Client: The target is the copper chaperone PCu(A)C from Sandarakinorhabdus.

Target sequence: MKTLAFAALLGLPAMAAAHDYGVGPIHIDHPVIRVASPASKTGAGYMVIRNRGGVADRLVAVVTDAANRSDLHGTVAQGQVMQMRSAAGGVALPPGGSVAFAPGGLHVMFIGLKAPVPAGRMIKARLTFARAGSVDVMFKAETAASVHQH

Starting minibinder: MEKRIFEFELEKGNKIKKVAAVVHRPEPLKLEAKIISDNTVEVTLPDEVEDGDIVEIFYQDGDEPKFGSFVVKR

The two are predicted to dock like this:
């Protein structure tokens, strides 16, 4: 019966169907939010943004009702000093390039999270690109240490 | 033991009021962290902290709680 076959197919992990988002030539892969604990008031957003177009763009804003504020930040090494700097002018997206947000590098800083963020919780945010416009994405809460770290 | 310097861009006119640092090994290890200037924190990395470990720094930018993460390179 179709129902039994349908139920078996629905048993596949949802994560295998990658959460991809797009607006114009911009593609956003696998947005996740990391918190130190479910009750934390600050979270870090990670993702990969690809610009498939021939013209440069820039991520200029991330906004969510789930937090009091969202900022773009990056980490750079300058000699022996690690610097965390605001990307207040936005994050450049070169034509044909990819930009990764990852621990120790670029991240979205969600400040003043309004509710607990347990693993699996989805945080809706609007990303605004200077050229391509805006798109809503879901940052999925993951436990960074729990998933197949080896 | 090794000391590492972390410099933070803060909101205009703000200073770091509080700081805490941890590294996430199998169990979280709290690290010694101290504010050494308005925007700068010194973290002490004991020898068990290895290349590739992620250090998280929780800090108060004025009254605003913020967070950074850094990959250890040794």

Consultant: All structures and binding outcomes discussed here are computed predictions, not measurements.

Client: Should I prioritize Glu11→Asp when choosing which binders to make?

Consultant: Yes, predicted binding rises. In a binder loop, Glu11 forms a salt bridge with target Arg69 but lies near the negative target Asp71. The shorter Asp keeps the bridge and probably eases the repulsion, although binder Glu64 loses its own bridge to Arg69. This mutant becomes the template, the design that further swaps build on.

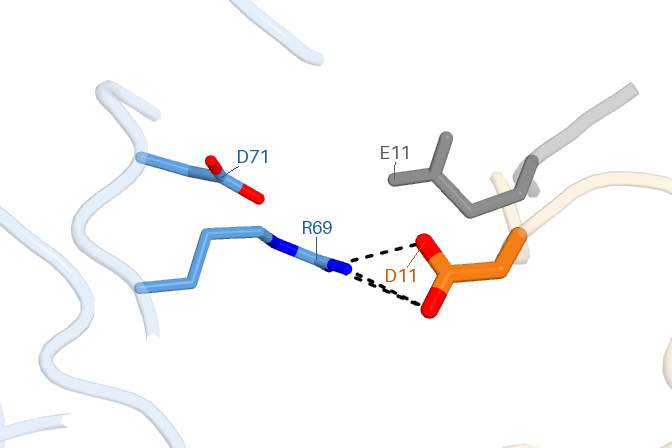
Glu11→Asp near target Arg69 and Asp71, with the old side chain gray, the new one orange and target residues blue. Dashes in these pictures mark polar contacts in a single prediction; the text follows the consensus of the predictions, so the two can differ.

Client: Does Phe6→Gly improve recognition of the target?

Consultant: No, predicted recognition worsens greatly. Phe6, on the binder's first strand, rests against target Met82, and with Gly no reliable bound arrangement emerges. Removing the ring likely costs hydrophobic contact and loosens the strand.

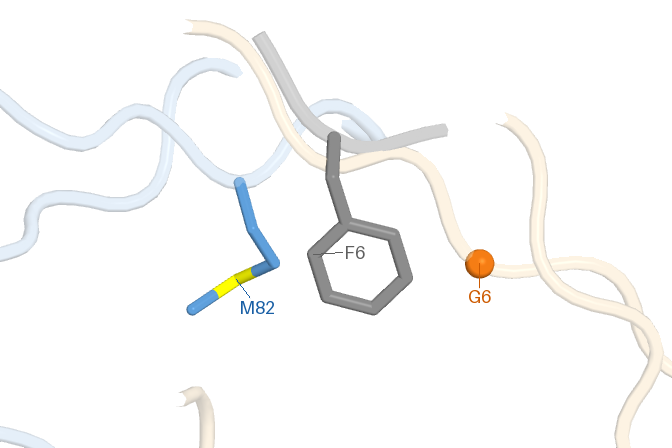
Phe6→Gly laid onto the earlier design's pose, beside target Met82.

Client: What happens to binding if we go with Arg4→Asp?

Consultant: It is predicted to weaken. Neither residue at this first-strand position touches the target consistently. Binder Lys66 loses contact with target Ile111, but the local contacts don't explain why.

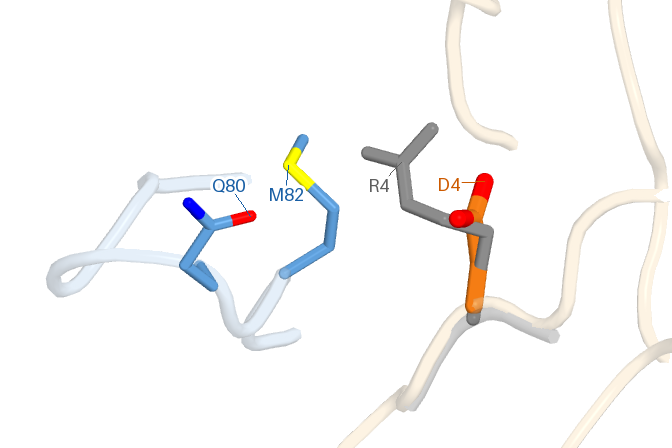
Arg4→Asp with target Gln80 and Met82.

Client: Is binding lost with Asp11→Asn?

Consultant: Yes, modelled binding declines. Asn is similar in size but neutral, and the salt bridge to target Arg69 fades to a glancing contact, suggesting that the charge matters. Binder Phe67 also leaves target Thr42 and Gly43. Binder Glu64 regains Arg69 and binder Ser69 adds a backbone hydrogen bond to target Thr75, without making up the loss.

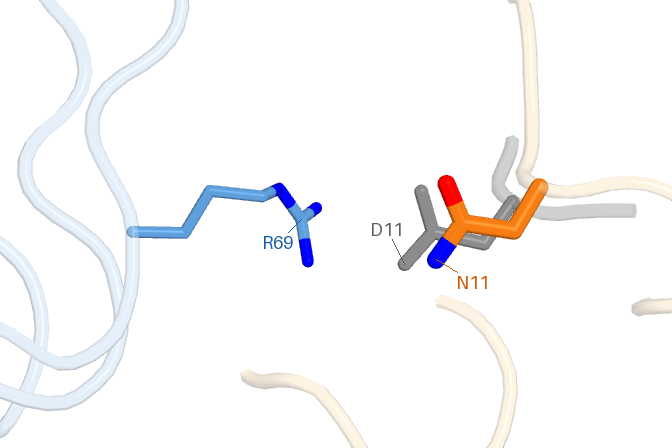
Asp11→Asn beside target Arg69.

Client: Does Glu7→Ile reduce how well the binder holds onto the target?

Consultant: No, the predicted hold becomes firmer, and this mutant is the new template. Glu7, on the first strand, pairs its backbone with target Met82 and Met84 and hydrogen-bonds to target Gln83. Ile7 pairs instead with target Gln80 and Met82 and leans on target Val81, a plausible partner for a hydrophobic, strand-favoring side chain.

The pairing thus slides by two residues. Binder Ile5 gives up Val81 and Met82, while binder Glu9 takes over the bonds to Met82 and Gln83 and releases target Ser86.

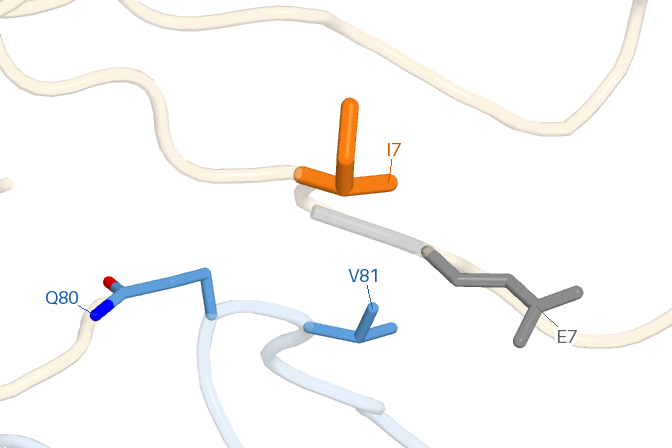
Glu7→Ile near target Gln80 and Val81, with the old binder laid onto the new pose.

Client: Does Glu9→Pro bring stronger binding than the template's?

Consultant: No, computed binding weakens sharply. Binder Glu9 now pairs its backbone with target Met82 and Met84, hydrogen-bonds to target Gln83 and forms a salt bridge with target Arg85. The mutant has no dependable placement. Proline lacks both the backbone NH and the charge, so it probably disrupts pairing and side-chain bonds together.

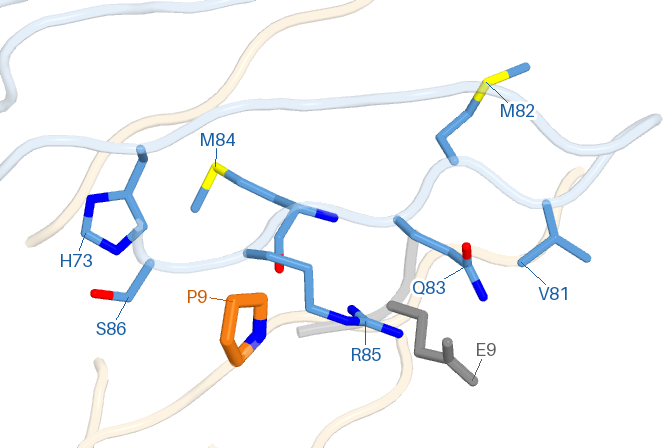
Glu9→Pro laid onto the earlier design's pose, with target His73 and Val81 through Ser86.

Client: Should I prioritize Leu10→Gln?

Consultant: No, predicted binding falls steeply. Leu10, in the loop after the binder's first strand, lies against target Met84, whereas Gln leaves the complex uncertain. A polar amide is probably a poor partner for that greasy side chain.

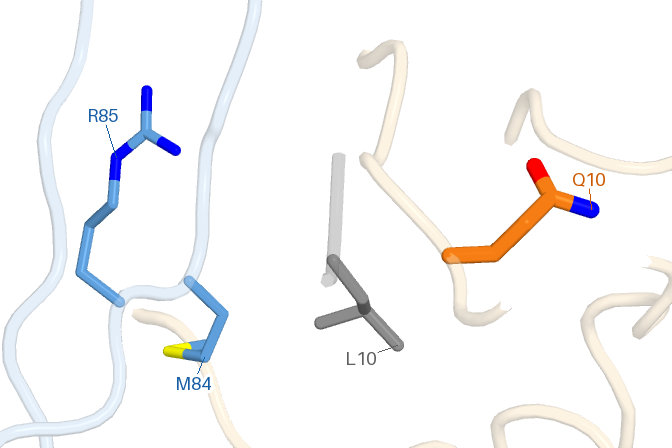
Leu10→Gln with target Met84 and Arg85.

Client: Does Glu9→Asp confer better recognition?

Consultant: No, modelled recognition is far worse, with no convincing fit to the target. Asp keeps the charge but is a carbon shorter, so it may fail to reach target Gln83 and Arg85 as Glu does. It is also generally less suited to strands.

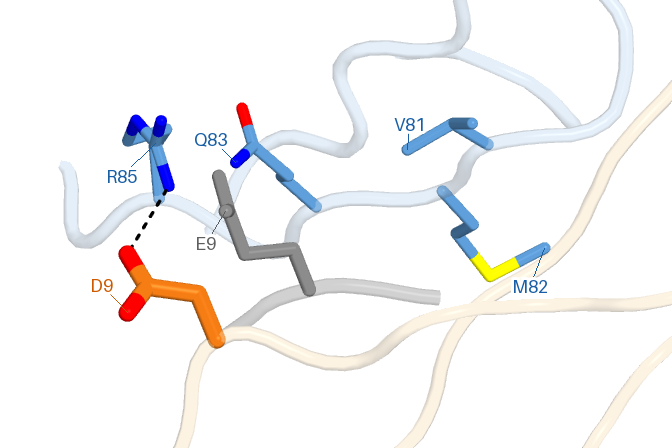
Glu9→Asp with target Val81, Met82, Gln83 and Arg85.

Client: What happens if we go with Phe70→Tyr?

Consultant: Binding is expected to get much weaker. Phe70, on the binder's seventh strand, contacts target Met82, and the mutant finds no trustworthy binding position. Tyr adds only a hydroxyl, which may lack room or a hydrogen-bond partner here.

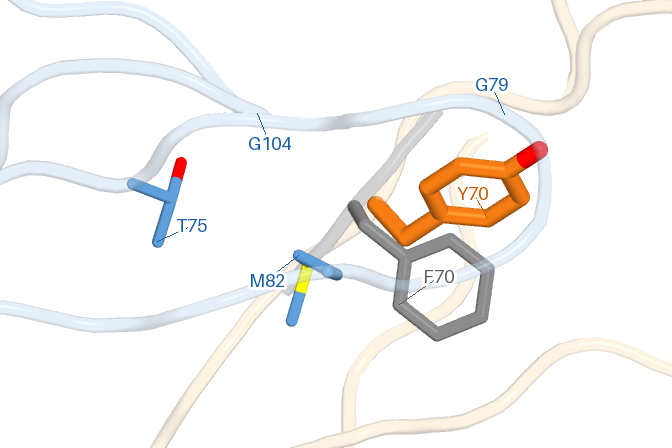
Phe70→Tyr among target Thr75, Gly79, Met82 and Gly104.

Client: Is binding lost with Asp11→Trp?

Consultant: Yes, predicted binding drops heavily. In the present template, binder Asp11 forms its salt bridge with target Arg85 and hydrogen-bonds to the backbone of target Ser86. With Trp, the binder cannot be placed reliably. Lost charge and added bulk are both plausible causes.

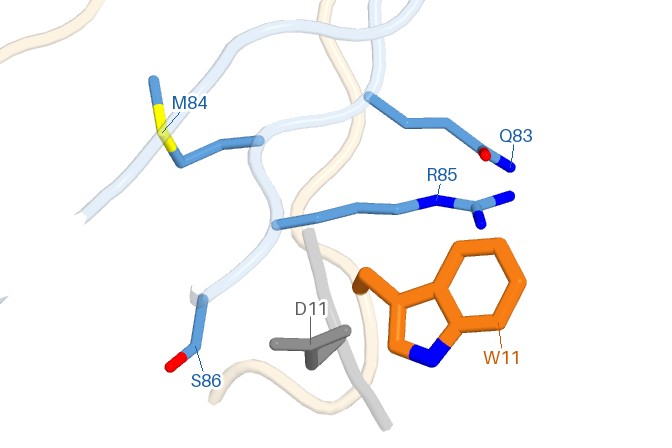
Asp11→Trp beside target Gln83 through Ser86.

Client: Does Ile7→Val loosen the binder's hold?

Consultant: Yes, the computed hold is greatly reduced. Yet Val keeps the backbone bonds to target Gln80 and Met82 and still touches target Val81, so the contacts don't explain the drop. Ile's extra carbon may give a snugger fit.

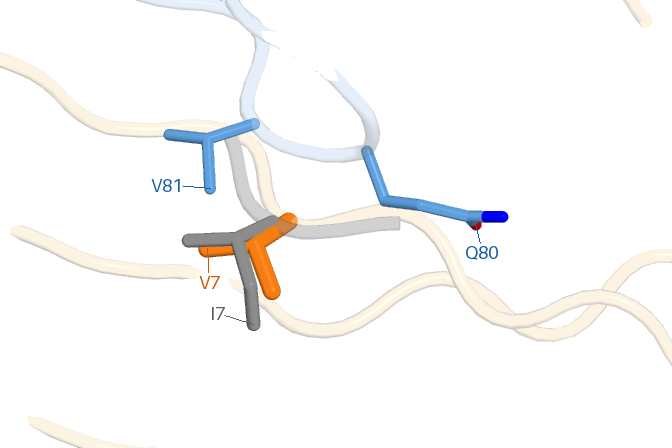
Ile7→Val beside target Gln80 and Val81.

Client: Does Glu9→Thr give stronger binding than the template's?

Consultant: No, predicted binding is much weaker. Thr preserves the backbone pairing with target Met82 and Met84 but loses target Gln83 and Arg85, and binder Asp11 loses Arg85 too. Taken with Pro and Asp, this suggests that the position needs Glu's length and charge together.

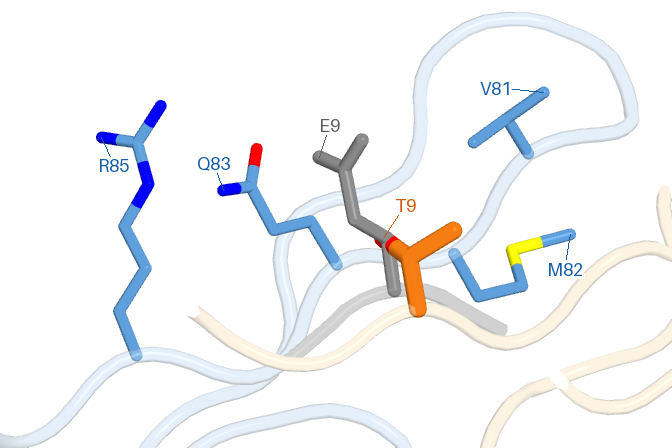
Glu9→Thr with target Val81, Met82, Gln83 and Arg85.

Client: Should Phe70→Leu be a priority?

Consultant: No, expected binding falls a long way. Leu is still hydrophobic, but replacing the ring that meets target Met82 leaves no well-defined complex. Since Tyr also fares badly, the site seems to prefer a flat, wholly nonpolar ring.

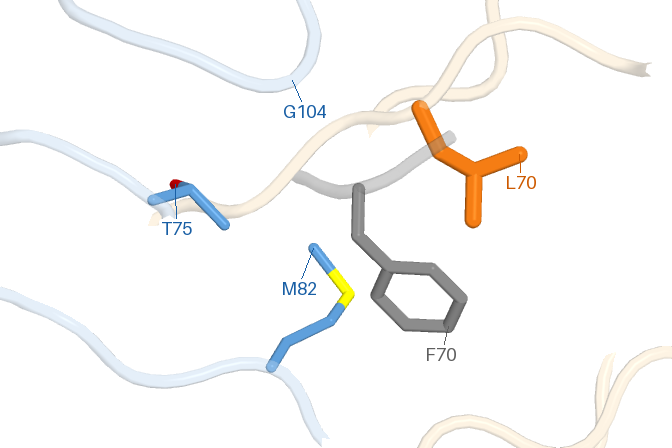
Phe70→Leu among target Thr75, Met82 and Gly104.

Client: Does Tyr59→Ile improve recognition?

Consultant: No, predicted recognition worsens severely. Tyr59, on the binder's sixth strand, sits against target Met84, while the mutant's position on the target is unresolved. The shorter, branched Ile probably cannot cover the methionine as a ring does.

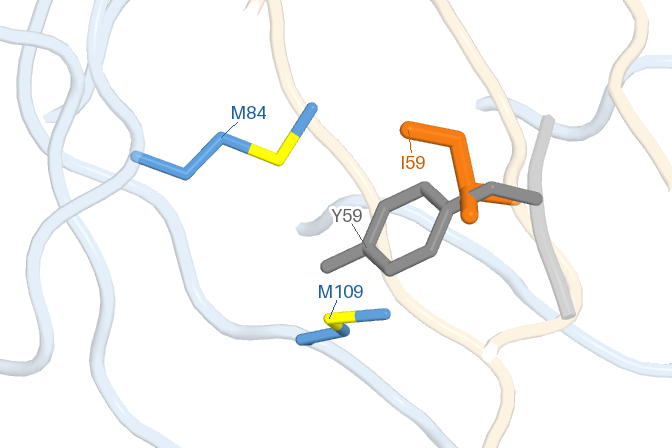
Tyr59→Ile with target Met84 and Met109.

Client: What happens to binding with Ser69→Leu?

Consultant: It gets far weaker in the prediction. Ser69, on the binder's seventh strand, makes a backbone hydrogen bond to target Thr75 and also bonds to the backbone of target Gly104. Leu yields no credible arrangement, perhaps because it removes the hydroxyl and crowds a close approach.

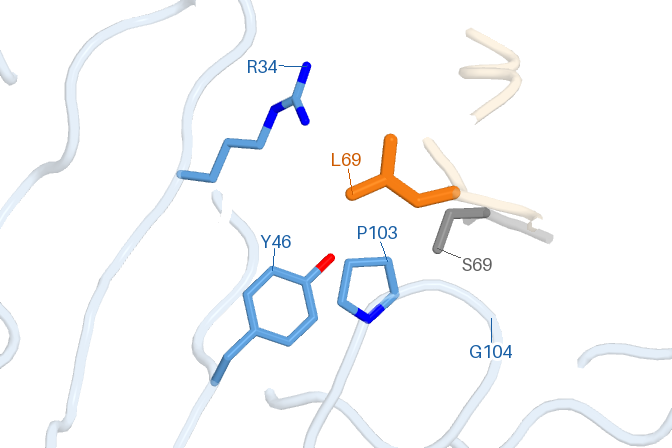
Ser69→Leu among target Arg34, Tyr46, Pro103 and Gly104.

Client: Is binding lost with Lys73→Arg?

Consultant: No, modelled binding is preserved at about the same level, and the template keeps Lys. This binder loop residue only brushes target Gln80, and Arg grazes both that and target Ala77. Exchanging positive side chains at the fringe apparently matters little.

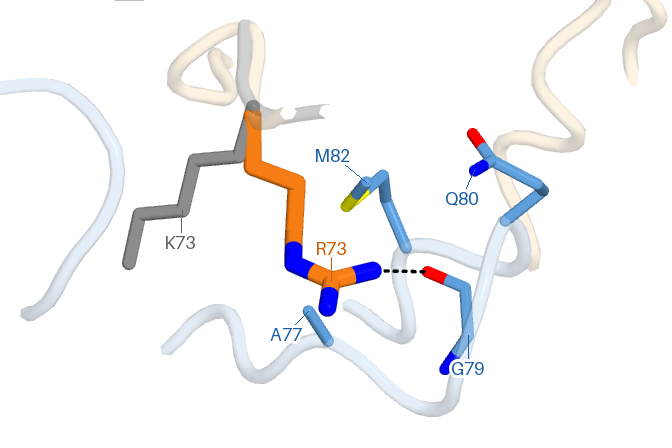
Lys73→Arg near target Ala77, Gly79, Gln80 and Met82.

Client: Does Phe67→Met reduce the binder's hold?

Consultant: No, the predicted hold becomes much firmer, and this mutant becomes the template. On the binder's seventh strand, Phe67 rests on target Ala44. Met lies across target Thr42, Gly43 and Ala44 and adds a backbone hydrogen bond to target His107, while binder Pro65 gains contact with target Lys41. A flexible chain may follow this surface of small residues better than a rigid ring.

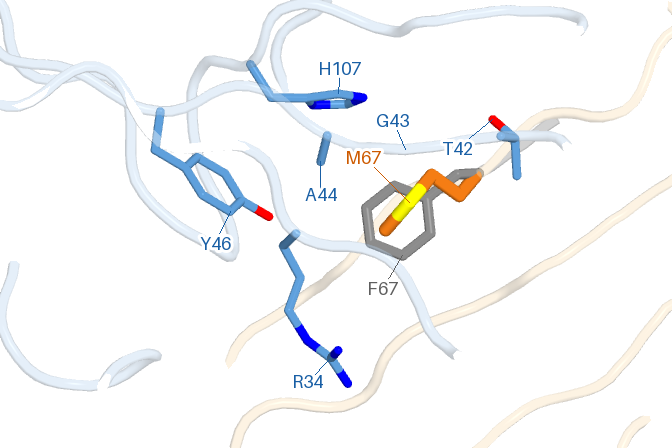
Phe67→Met among target Arg34, Thr42, Gly43, Ala44, Tyr46 and His107.

Client: Does Ile57→Val bring stronger binding than that template's?

Consultant: No, computed binding roughly matches it, so Ile stays. Neither residue at this sixth-strand position has a lasting contact with the target, which probably explains the indifference.

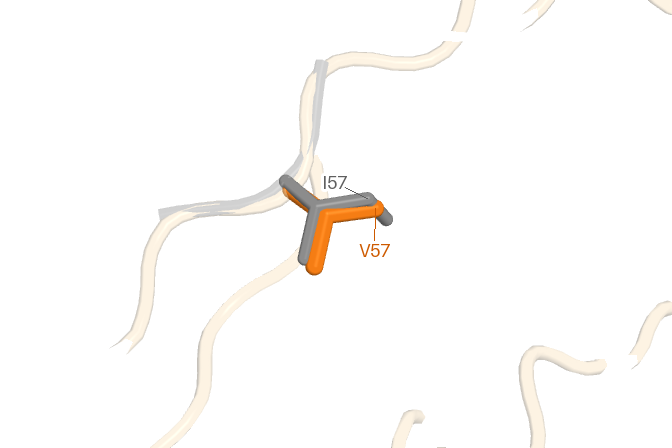
Ile57→Val, with no target residue close enough to draw.

Client: Which design comes out best overall?

Consultant: The one carrying Glu11→Asp, Glu7→Ile and Phe67→Met. It is predicted to bind far better than the starting design, and its interface is modelled with confidence.

Final sequence: MEKRIFIFELDKGNKIKKVAAVVHRPEPLKLEAKIISDNTVEVTLPDEVEDGDIVEIFYQDGDEPKMGSFVVKR

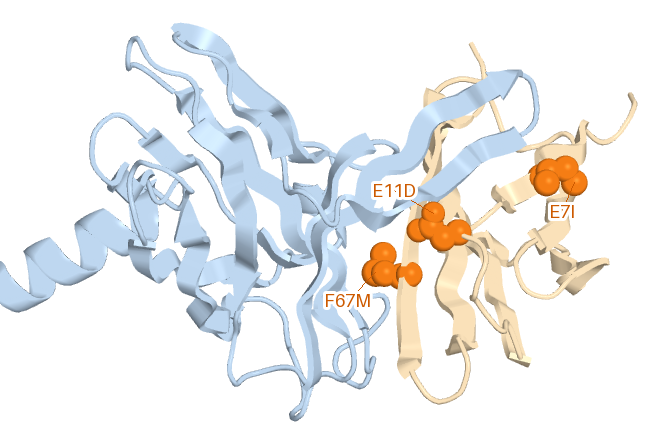
The whole final complex, with the target pale blue, the binder pale orange and side chains that differ from the start as orange spheres.

Client: What does this target want from a binder?

Consultant: The predictions favor a first strand that pairs along target Gln80 to Met84. On the binder, that goes with Ile7 against target Val81, Glu9 reaching target Gln83 and Arg85, and a short, acidic Asp11 sharing Arg85. They also favor hydrophobic cover for the target's methionines: binder Phe6 and Phe70 on Met82, and binder Phe8, Leu10 and Tyr59 on Met84.

On the binder's seventh strand, they prefer flexible Met67 over target Thr42 to Ala44 and small, polar Ser69 beside target Gly104. Binder Glu56 and Glu64 form salt bridges with target Arg34 and Arg69 respectively, though no swap tests them or Phe8.

The predictions argue against Gly at binder position 6, Pro or shorter side chains at 9, a polar residue at 10, neutral ones at 11 and bulk at 69, as well as Asp at 4 and Ile at 59. Conservative swaps are tolerated at 57 and 73, but within the interface even Ile7→Val, Glu9→Asp and Phe70→Tyr carry a large predicted cost.